A tyrosine stands in a surface loop of this target, between a proline and a glycine. In the starting model, both antibody chains lay against its ring. The target was a YdhG-like domain-containing protein from bacteria, and the binder was an antibody Fv. All structures here were modelled, and every verdict came from a computed prediction of the interface, not from a measured affinity.

Target: MVEVNAGKWFDSVATDQQPIADRLRQLVFATVPCAVEEIKWSRPCYKVGGKLFCYLQTAKSHVTLGFQNGTSLDDPYGLLEGTGKDMRHTKIRSSAEINEVALLEQAAR

Starting design, VH then VL: VH: QVQLQQSDAELVKPGASVKISCKASGYTYDNYAIHWVKQKPEQGLEWIGYIMISDGRTKYNEKFKGKATLTADKSSSTAYMQLNSLTSEDSAVYFCKMGRPSYWGQGTTLTVSS VL: DIVMTQSQKFMSTSLGNRVSVTCKASQNVGNYVAWFQQKPGQSPKTLIYSATNRHSGVPDRFTGSGSGTDFTLTINNVQSEDLAEYFCQQLYRLPHTFGGGTKLEIK

Predicted starting complex, target first:
């Protein structure tokens, strides 16, 4: 069941970012149908088998899709960035050319 | 409008090295990859690898490991490809391409001649 | 490596006609296919991304279709400036691989 708090988070996204956030949410569930969505740390977090694999976060000019174990992912499109020990992320500035399915598939395993 | 400007054509001798540049303009962000592609008339298009501008992380086609080295200068928005130990098989047009958004450079012709 | 096959190397047509360029992947690549146009002496230009979406500035007479293994680029109302070679590319797995190309001639 999708959390009611998650719906409020998506409704509260800035108007120019709502298409991006909505498309990414749709993509997570299309890619990982058994994903569990919950709000943690003021952002949507996605789990499979109790394991967090990705999250969404808004920023001033983009929506961030973050990967908990991003350093272990094969990044075929060259989308990931970040300097942390394990986490990597990509910044999405448009609903065009969204192609993170391969990353989501890998992260959910 | 995003534009990728590549360095000029090169004529070099076998055994030499060459460094081809690709400068991005019209894009104010640094979170993109530059891909490199080789084109020969009989062999079509081959993907060489990419480099992430923001952190210098690379991926290579196994066929080109040891032949190509990808680097970047984030402050000038410029990617580089160095080709080593050149032979006539390396004669080709080399393109850079921004991964997302998708835009191509104009190409750099490399001729390796004895 | 995933092989992308464009079975027709050459196609010839007349102005105003409709042509279809096909591309077959050796395994399922979802919708991770792009189409490129390369005019003689020029660099490639991106026409279609994600199998079906037109890139910025591409005329709506260019349409992409297909998913999985079978992909088609359709050019409606062919214009003289459409004389070019057309390539597909899969972007599902490394190394990214291209089709062999289809050269379109306009009578």
């Amino acid at each position: 069941m999708v959390e009611v708090n998650a719906g409020k988070w998506f409704d509260s996204v800035a108007t120019d970012q709502q298409p991006i956030a909505d498309r990414l949410r749709q993509l997570v569930f299309a890619t990982v149908p058994c994903a569990v969505e919950e709000i943690k740390w003021s952002r949507p977090c996605y789990k499979v088998g109790g394991k967090l694999f990705c999250y969404l976060q808004t920023a001033k000019s983009h929506v961030t899709l973050g990967f908990q174990n991003g350093t272990s992912l094969d990044d075929p499109y060259g989308l990931l960035e970040g300097t942390g020990k394990d986490m990597r992320h990509t910044k999405i500035r448009s609903s065009a050319e969204i192609n993170e399915v391969a990353l989501l598939e890998q992260a959910a395993r | 409008q995003v534009q990728l400007q590549q360095s000029d054509a090169e004529l070099v001798k076998p055994g030499a090295s060459v460094k081809i540049s690709c400068k991005a303009s019209g894009y104010t962000y640094d979170n993109y990859a530059i891909h490199w592609v080789k084109q020969k008339p009989e062999q079509g298009l081959e993907w060489i690898g990419y480099i992430m501008i923001s952190d210098g992380r690379t991926k290579y086609n196994e066929k080109f490991k040891g032949k190509a080295t990808l680097t970047a200068d984030k402050s000038s928005s410029t990617a580089y490809m160095q080709l080593n130990s050149l032979t006539s098989e390396d004669s080709a047009v080399y393109f850079c391409k921004m991964g997302r958004p998708s835009y191509w450079g104009q190409g750099t012709t490399l001729t390796v001649s004895s | 490596d995933i092989v992308m096959t464009q079975s027709q190397k050459f196609m010839s047509t007349s102005l105003g006609n409709r042509v279809s360029v096909t591309c077959k992947a050796s395994q399922n690549v979802g919708n991770y296919v792009a189409w490129f146009q390369q005019k003689p002496g020029q660099s490639p230009k991106t026409l279609i991304y994600s199998a079906t979406n037109r890139h910025s500035g591409v005329p709506d007479r260019f349409t992409g279709s297909g998913s999985g293994t079978d992909f088609t680029l359709t050019i409606n109302n062919v214009q003289s400036e459409d004389l070019a070679e057309y390539f597909c590319q899969q972007l599902y797995r490394l190394p990214h691989t291209f089709g062999g190309g289809t050269k379109l001639e306009i009578k």

That tyrosine is Y77. Binder residues carry the prefix H: or L:, unprefixed residues belong to the target, and numbering runs sequentially along each chain. In the starting model H:H35, L:Y32 and L:L91 contacted Y77. Around it lay a strongly acidic surface: H:R57 formed a salt bridge with D75, H:K59 with D74, and H:R100 with E100. The starting design served as the first reference.

## Round 1: H:D55->L + H:K59->T + L:Y32->S

This triple substitution was much less likely to bind than the reference, by the model, so the starting design stayed. In CDR-H2, H:D55 had only grazed E81 and G82, while H:K59 had held its salt bridge with D74. In CDR-L1, the ring of L:Y32 had rested on Y77, N99 and V101. The variant gave no trustworthy pose, so its new contacts are unknown. Losing a positive charge beside D74 and an aromatic ring beside Y77 may both have hurt, but the three changes were not separated.

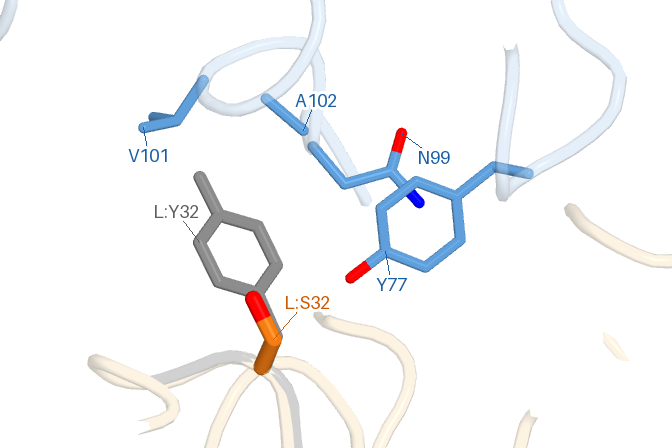
Close-up of L:Y32->S laid onto the earlier design's pose, with the old side chain gray, the new one orange and target residues Y77, N99, V101 and A102 blue. Each close-up shows one of several predicted models, with close polar atoms joined by dashes; the description keeps to bonds found in a majority of the models.

## Round 2: H:Y50->M + L:Y32->W + L:L91->G

Predicted affinity decreased greatly with this set, and the reference was kept. H:Y50, in CDR-H2, had hydrogen-bonded to the backbone of D75 and lain against D75 and G78. L:L91, in CDR-L3, had contacted Y77 through both its side chain and a backbone hydrogen bond. L:Y32 was again the CDR-L1 ring near Y77, N99 and V101. No reliable pose came back. Methionine cannot make the side-chain hydrogen bond of tyrosine, and glycine has no side chain to cover Y77, so either loss is a plausible contributor; the larger ring of tryptophan at L:32 cannot be judged on its own.

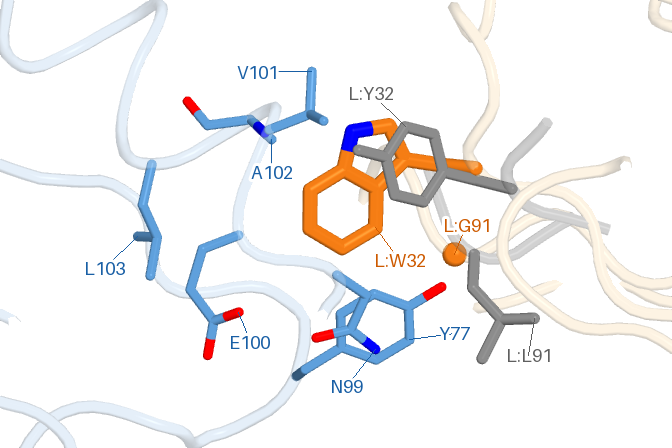
Close-up of L:Y32->W and L:L91->G, with target residues Y77, N99, E100, V101, A102 and L103.

## Round 3: H:D55->G

Alone, this substitution was expected to reduce affinity, and the reference did not change. H:D55 sat at the edge of the interface in CDR-H2, with only slight contact to E81 and G82. An aspartate near a glutamate would not normally be missed, so the contacts do not explain the drop. Glycine is more flexible, which may have loosened the loop, but the variant had no dependable pose to test that idea.

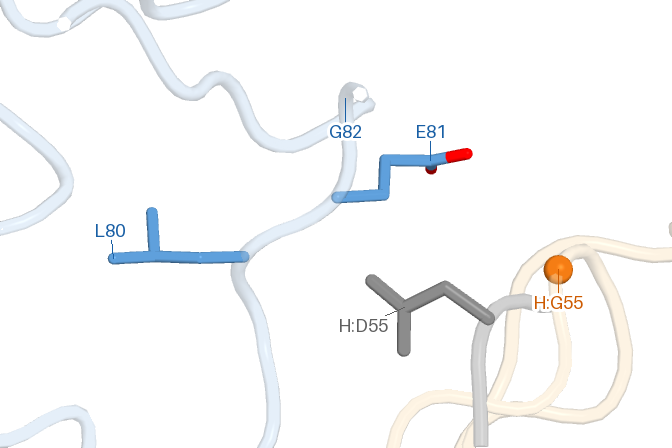
Close-up of H:D55->G, with target residues L80, E81 and G82.

## Round 4: H:K59->R

The model rated this variant less likely to bind, so lysine remained in the reference. H:K59, in CDR-H2, had paired with the acidic D74. Arginine keeps the positive charge, so charge alone cannot account for the result. Its bulkier head group may have fitted less well in the same space, though the new position was not predicted with confidence.

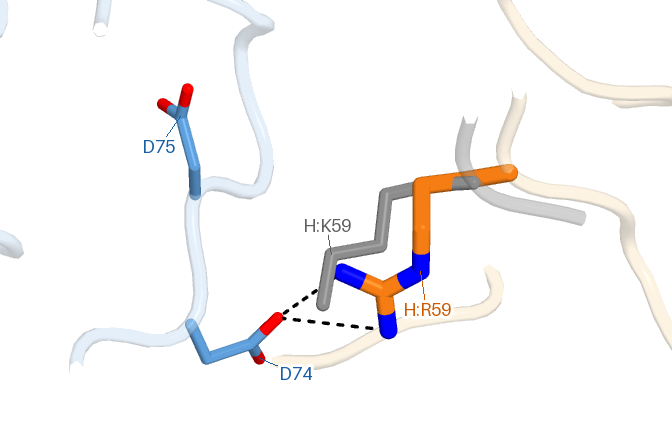
Close-up of H:K59->R, with target residues D74 and D75.

## Round 5: H:Y29->F

Predicted affinity fell sharply after this small change, and the reference held. H:Y29, in CDR-H1, had lain against the side chain of R93. Phenylalanine keeps the ring and removes only the hydroxyl, so the loss of that polar group is the likeliest cause. No hydrogen bond from it had been listed, however, and the variant's pose was unreliable, so the size of the drop remains unexplained.

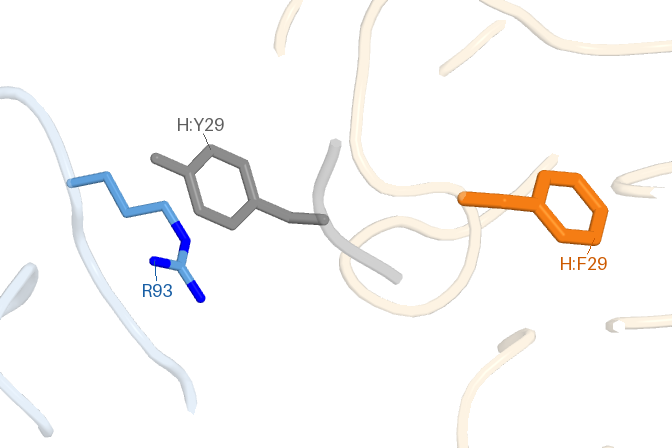
Close-up of H:Y29->F laid onto the earlier design's pose, with target residue R93.

## Round 6: H:G99->S

This substitution made binding less likely, by the model, and the reference stayed as it was. H:G99, in CDR-H3, had made only marginal contact with E97, next door to H:R100 and its many contacts. Serine adds a small polar side chain. It may have disturbed the loop that positions H:R100, but without a confident pose this is only a guess.

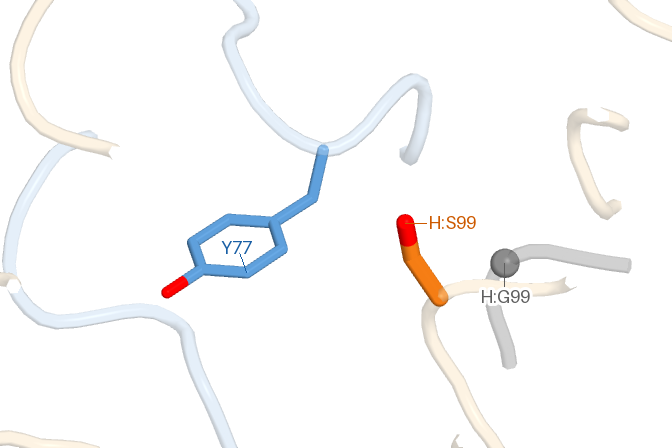
Close-up of H:G99->S, with target residue Y77.

## Round 7: L:L94->W

A large decrease in predicted affinity followed, and L:L94 was retained. This CDR-L3 leucine had covered P76, beside Y77. Tryptophan is also hydrophobic but much bulkier, so crowding against the proline is a reasonable inference. The model did not place the new side chain confidently.

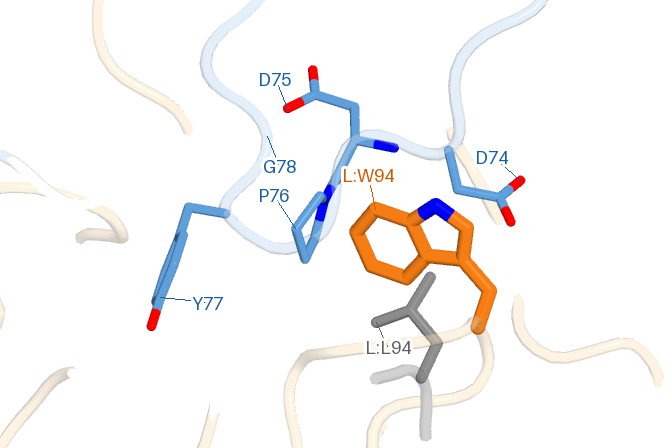
Close-up of L:L94->W, with target residues D74, D75, P76, Y77 and G78.

## Round 8: H:M52->N

This substitution was expected to enhance affinity, and the variant became the reference. In CDR-H2, H:M52 had merely rested on G78. H:N52 instead hydrogen-bonded to the backbone of G78. Elsewhere, H:N31 gained a hydrogen bond to the backbone of L79, H:R57 gained one to the backbone of G78, and H:R100 moved against Y77 while losing its hydrogen bond to T90. A glycine offers no side chain to grip, so a polar group that can reach its backbone probably suited this spot better than a greasy one.

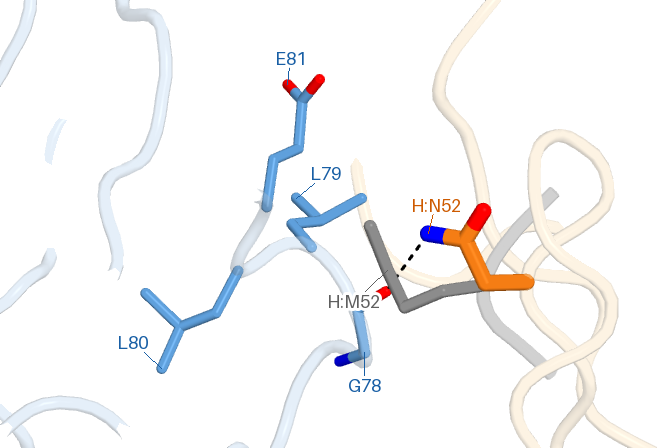
Close-up of H:M52->N, with target residues G78, L79, L80 and E81.

## Round 9: H:R57->K

Against the new reference, predicted affinity was essentially unchanged, so H:R57 was kept. This CDR-H2 arginine had formed a salt bridge with D75 and hydrogen bonds to the backbone of G78 and L80. H:K57 lost these and ended near R88, a residue of the same charge. H:H35 gained a hydrogen bond to the backbone of Y77, which may have offset part of the loss.

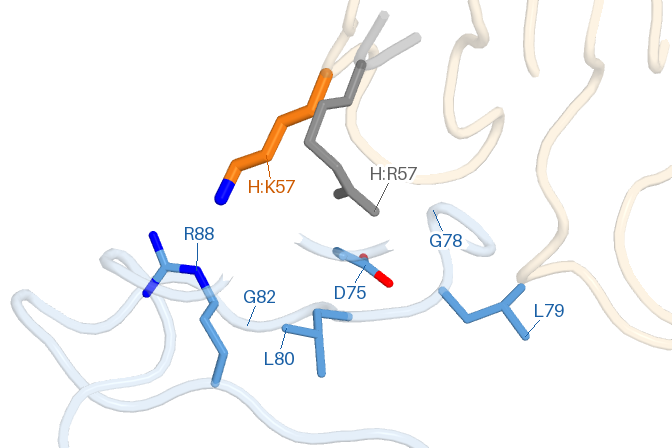
Close-up of H:R57->K, with target residues D75, G78, L79, L80, G82 and R88.

## Round 10: L:G30->R

The model called this variant far more likely to bind, and it replaced the reference, joining H:N52. L:G30, in CDR-L1, had made no steady contact with the target. L:R30 formed a salt bridge with E105, in a target helix. The opposite charges offer a simple explanation: a position that had contributed little now met an acidic residue with a matching partner.

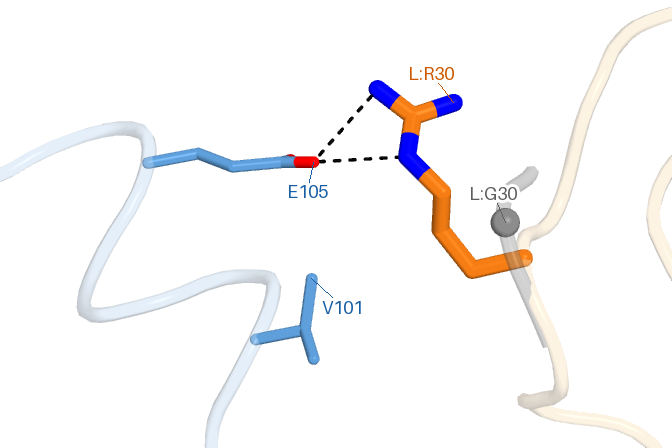
Close-up of L:G30->R, with target residues V101 and E105.

## Round 11: H:R57->K

Tried again with L:R30 in place, this substitution left the prediction about level, and the reference was not replaced. H:R57 had held D75 and the backbone of L80; H:K57 kept no steady contact with the target. L:N31 gained a hydrogen bond to N99. The second near-tie suggests that the arginine's listed contacts added little net benefit in either setting.

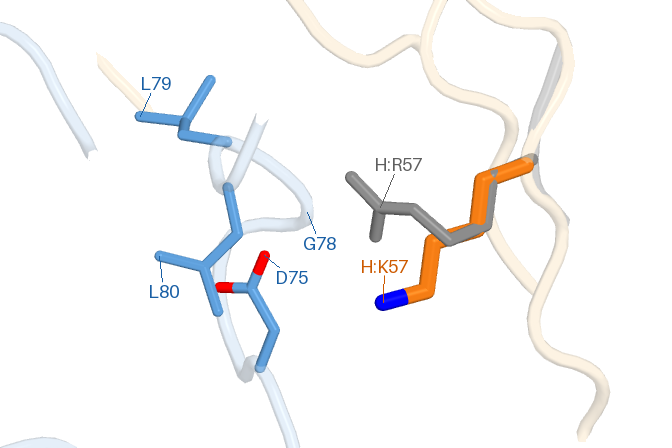
Close-up of H:R57->K, with target residues D75, G78, L79 and L80.

## Round 12: H:Y50->G

No clear change in predicted affinity resulted, and H:Y50 remained in the reference. The tyrosine had hydrogen-bonded to the backbone of D75 and leaned on Y77 and G78; glycine made no steady contact. The whole pose shifted. H:N31 formed new hydrogen bonds to the backbone of G78 and L80, and H:H35 one to the backbone of P76, while contacts to R93, L79 and E81 disappeared. This rearrangement may have compensated for the missing ring, so the result does not show that tyrosine was idle in the original pose.

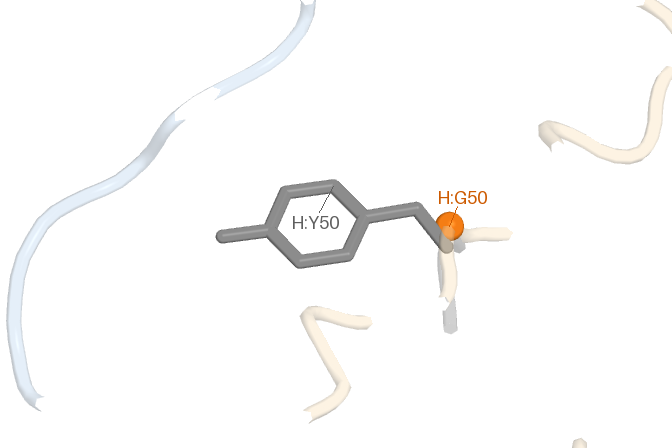
Close-up of H:Y50->G, with the old binder laid onto the new pose and no target residue close enough to be drawn.

## Round 13: H:R57->K + H:G99->I + L:Y32->T

Together these substitutions increased predicted affinity, and the triple variant became the reference. H:K57 gave up the salt bridge with D75 and again lay near R88. In CDR-H3, H:I99 settled against Y77, which H:G99 had scarcely reached. In CDR-L1, L:T32 retained only a light touch on N99, whereas L:Y32 had contacted Y77, N99 and A102 and hydrogen-bonded to the backbone of N99, V101 and A102. H:N31 shifted to K91 and R93, and H:N52 gained a hydrogen bond to the backbone of L80. The hydrophobic contact between isoleucine and Y77 may have helped, but the trio was never split, so credit cannot be assigned.

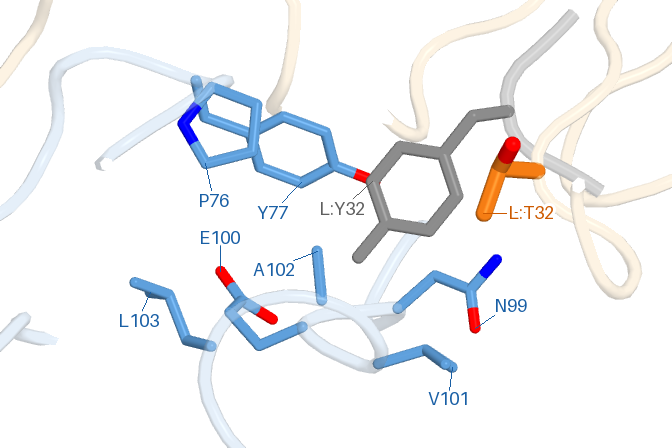
Close-up of L:Y32->T, with target residues P76, Y77, N99, E100, V101, A102 and L103.

## Round 14: L:Y92->D

Predicted affinity decreased, and L:Y92 stayed in the reference. This CDR-L3 tyrosine had lain against A102 and E105 and hydrogen-bonded to E105. L:D92 kept only faint contact with P76 and A102. H:N31 also lost its contacts with K91 and R93. An aspartate carries the same negative charge as E105, so repulsion, along with the lost ring, probably made it a poor replacement.

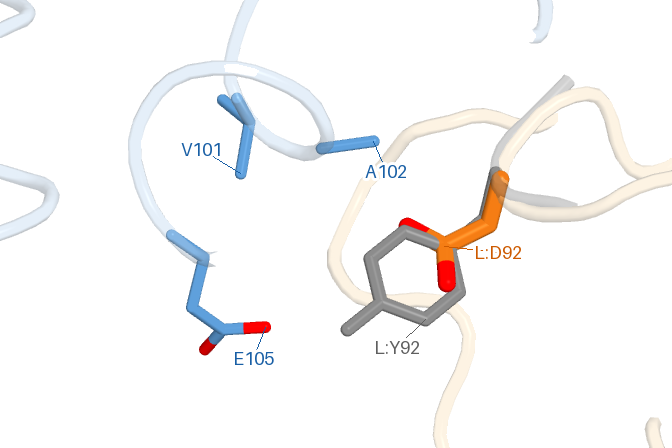
Close-up of L:Y92->D, with target residues V101, A102 and E105.

## Round 15: H:R100->I

This variant was far less likely to bind, by the model, and the reference was unchanged. H:R100, in CDR-H3, had formed a salt bridge with E100, hydrogen bonds to T90 and the backbone of K91, and contacts with L79 and E97. H:I100 touched only Y77 and L79. A hydrophobic side chain cannot replace a positive charge beside E97 and E100, which is the likely reason for the large drop.

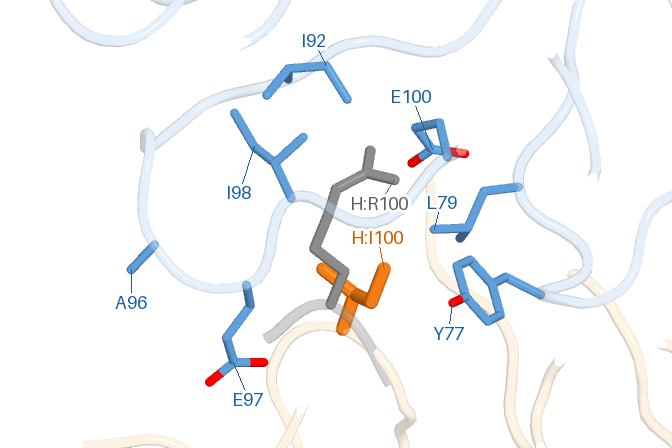
Close-up of H:R100->I, with target residues Y77, L79, I92, A96, E97, I98 and E100.

## The overall best

The best design was the variant from round 13, carrying H:N52, H:K57, H:I99, L:R30 and L:T32. It was predicted to bind far better than the starting design.

Final design, VH then VL: VH: QVQLQQSDAELVKPGASVKISCKASGYTYDNYAIHWVKQKPEQGLEWIGYINISDGKTKYNEKFKGKATLTADKSSSTAYMQLNSLTSEDSAVYFCKMIRPSYWGQGTTLTVSS VL: DIVMTQSQKFMSTSLGNRVSVTCKASQNVRNTVAWFQQKPGQSPKTLIYSATNRHSGVPDRFTGSGSGTDFTLTINNVQSEDLAEYFCQQLYRLPHTFGGGTKLEIK

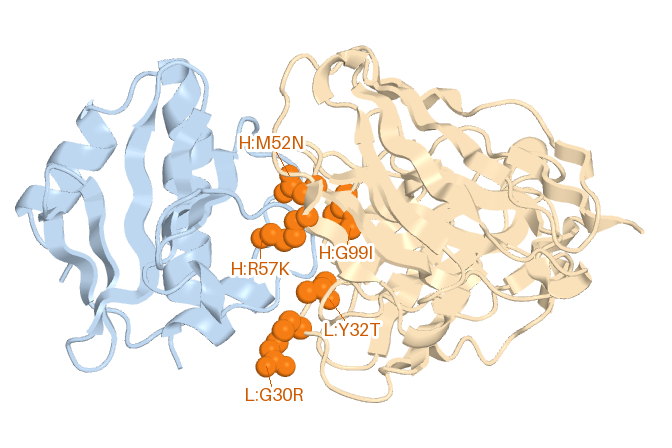
The whole final complex, with the target pale blue, the binder pale orange and the side chains that differ from the start shown as orange spheres.

## What this target wants from a binder

The predictions favor positive charge placed against the acidic patches. The clearest cases are an arginine at H:100, facing E97 and E100, and one at L:30, facing E105. Lysine at H:59, near D74, was preferred to arginine, so shape seems to matter there as well as charge. At H:57, arginine and lysine came out about equal when compared alone.

Around Y77 and G78, the predictions favor asparagine over methionine at H:52, where it can reach the loop's backbone. They also favor keeping leucine at L:94 over P76, and tyrosine at H:29 and L:92. Negative charge at L:92, near E105, is best avoided.

Other positions deserve caution. Aspartate at H:55 beat glycine for reasons the contacts do not show. At H:99, serine did worse alone, while isoleucine appeared only within a successful trio. At L:32, serine and tryptophan belonged to failed sets and threonine to a successful one, so no rule is secure there. Glycine at H:50 was tolerated only with a shifted pose. Whether any of these designs truly binds remains to be measured.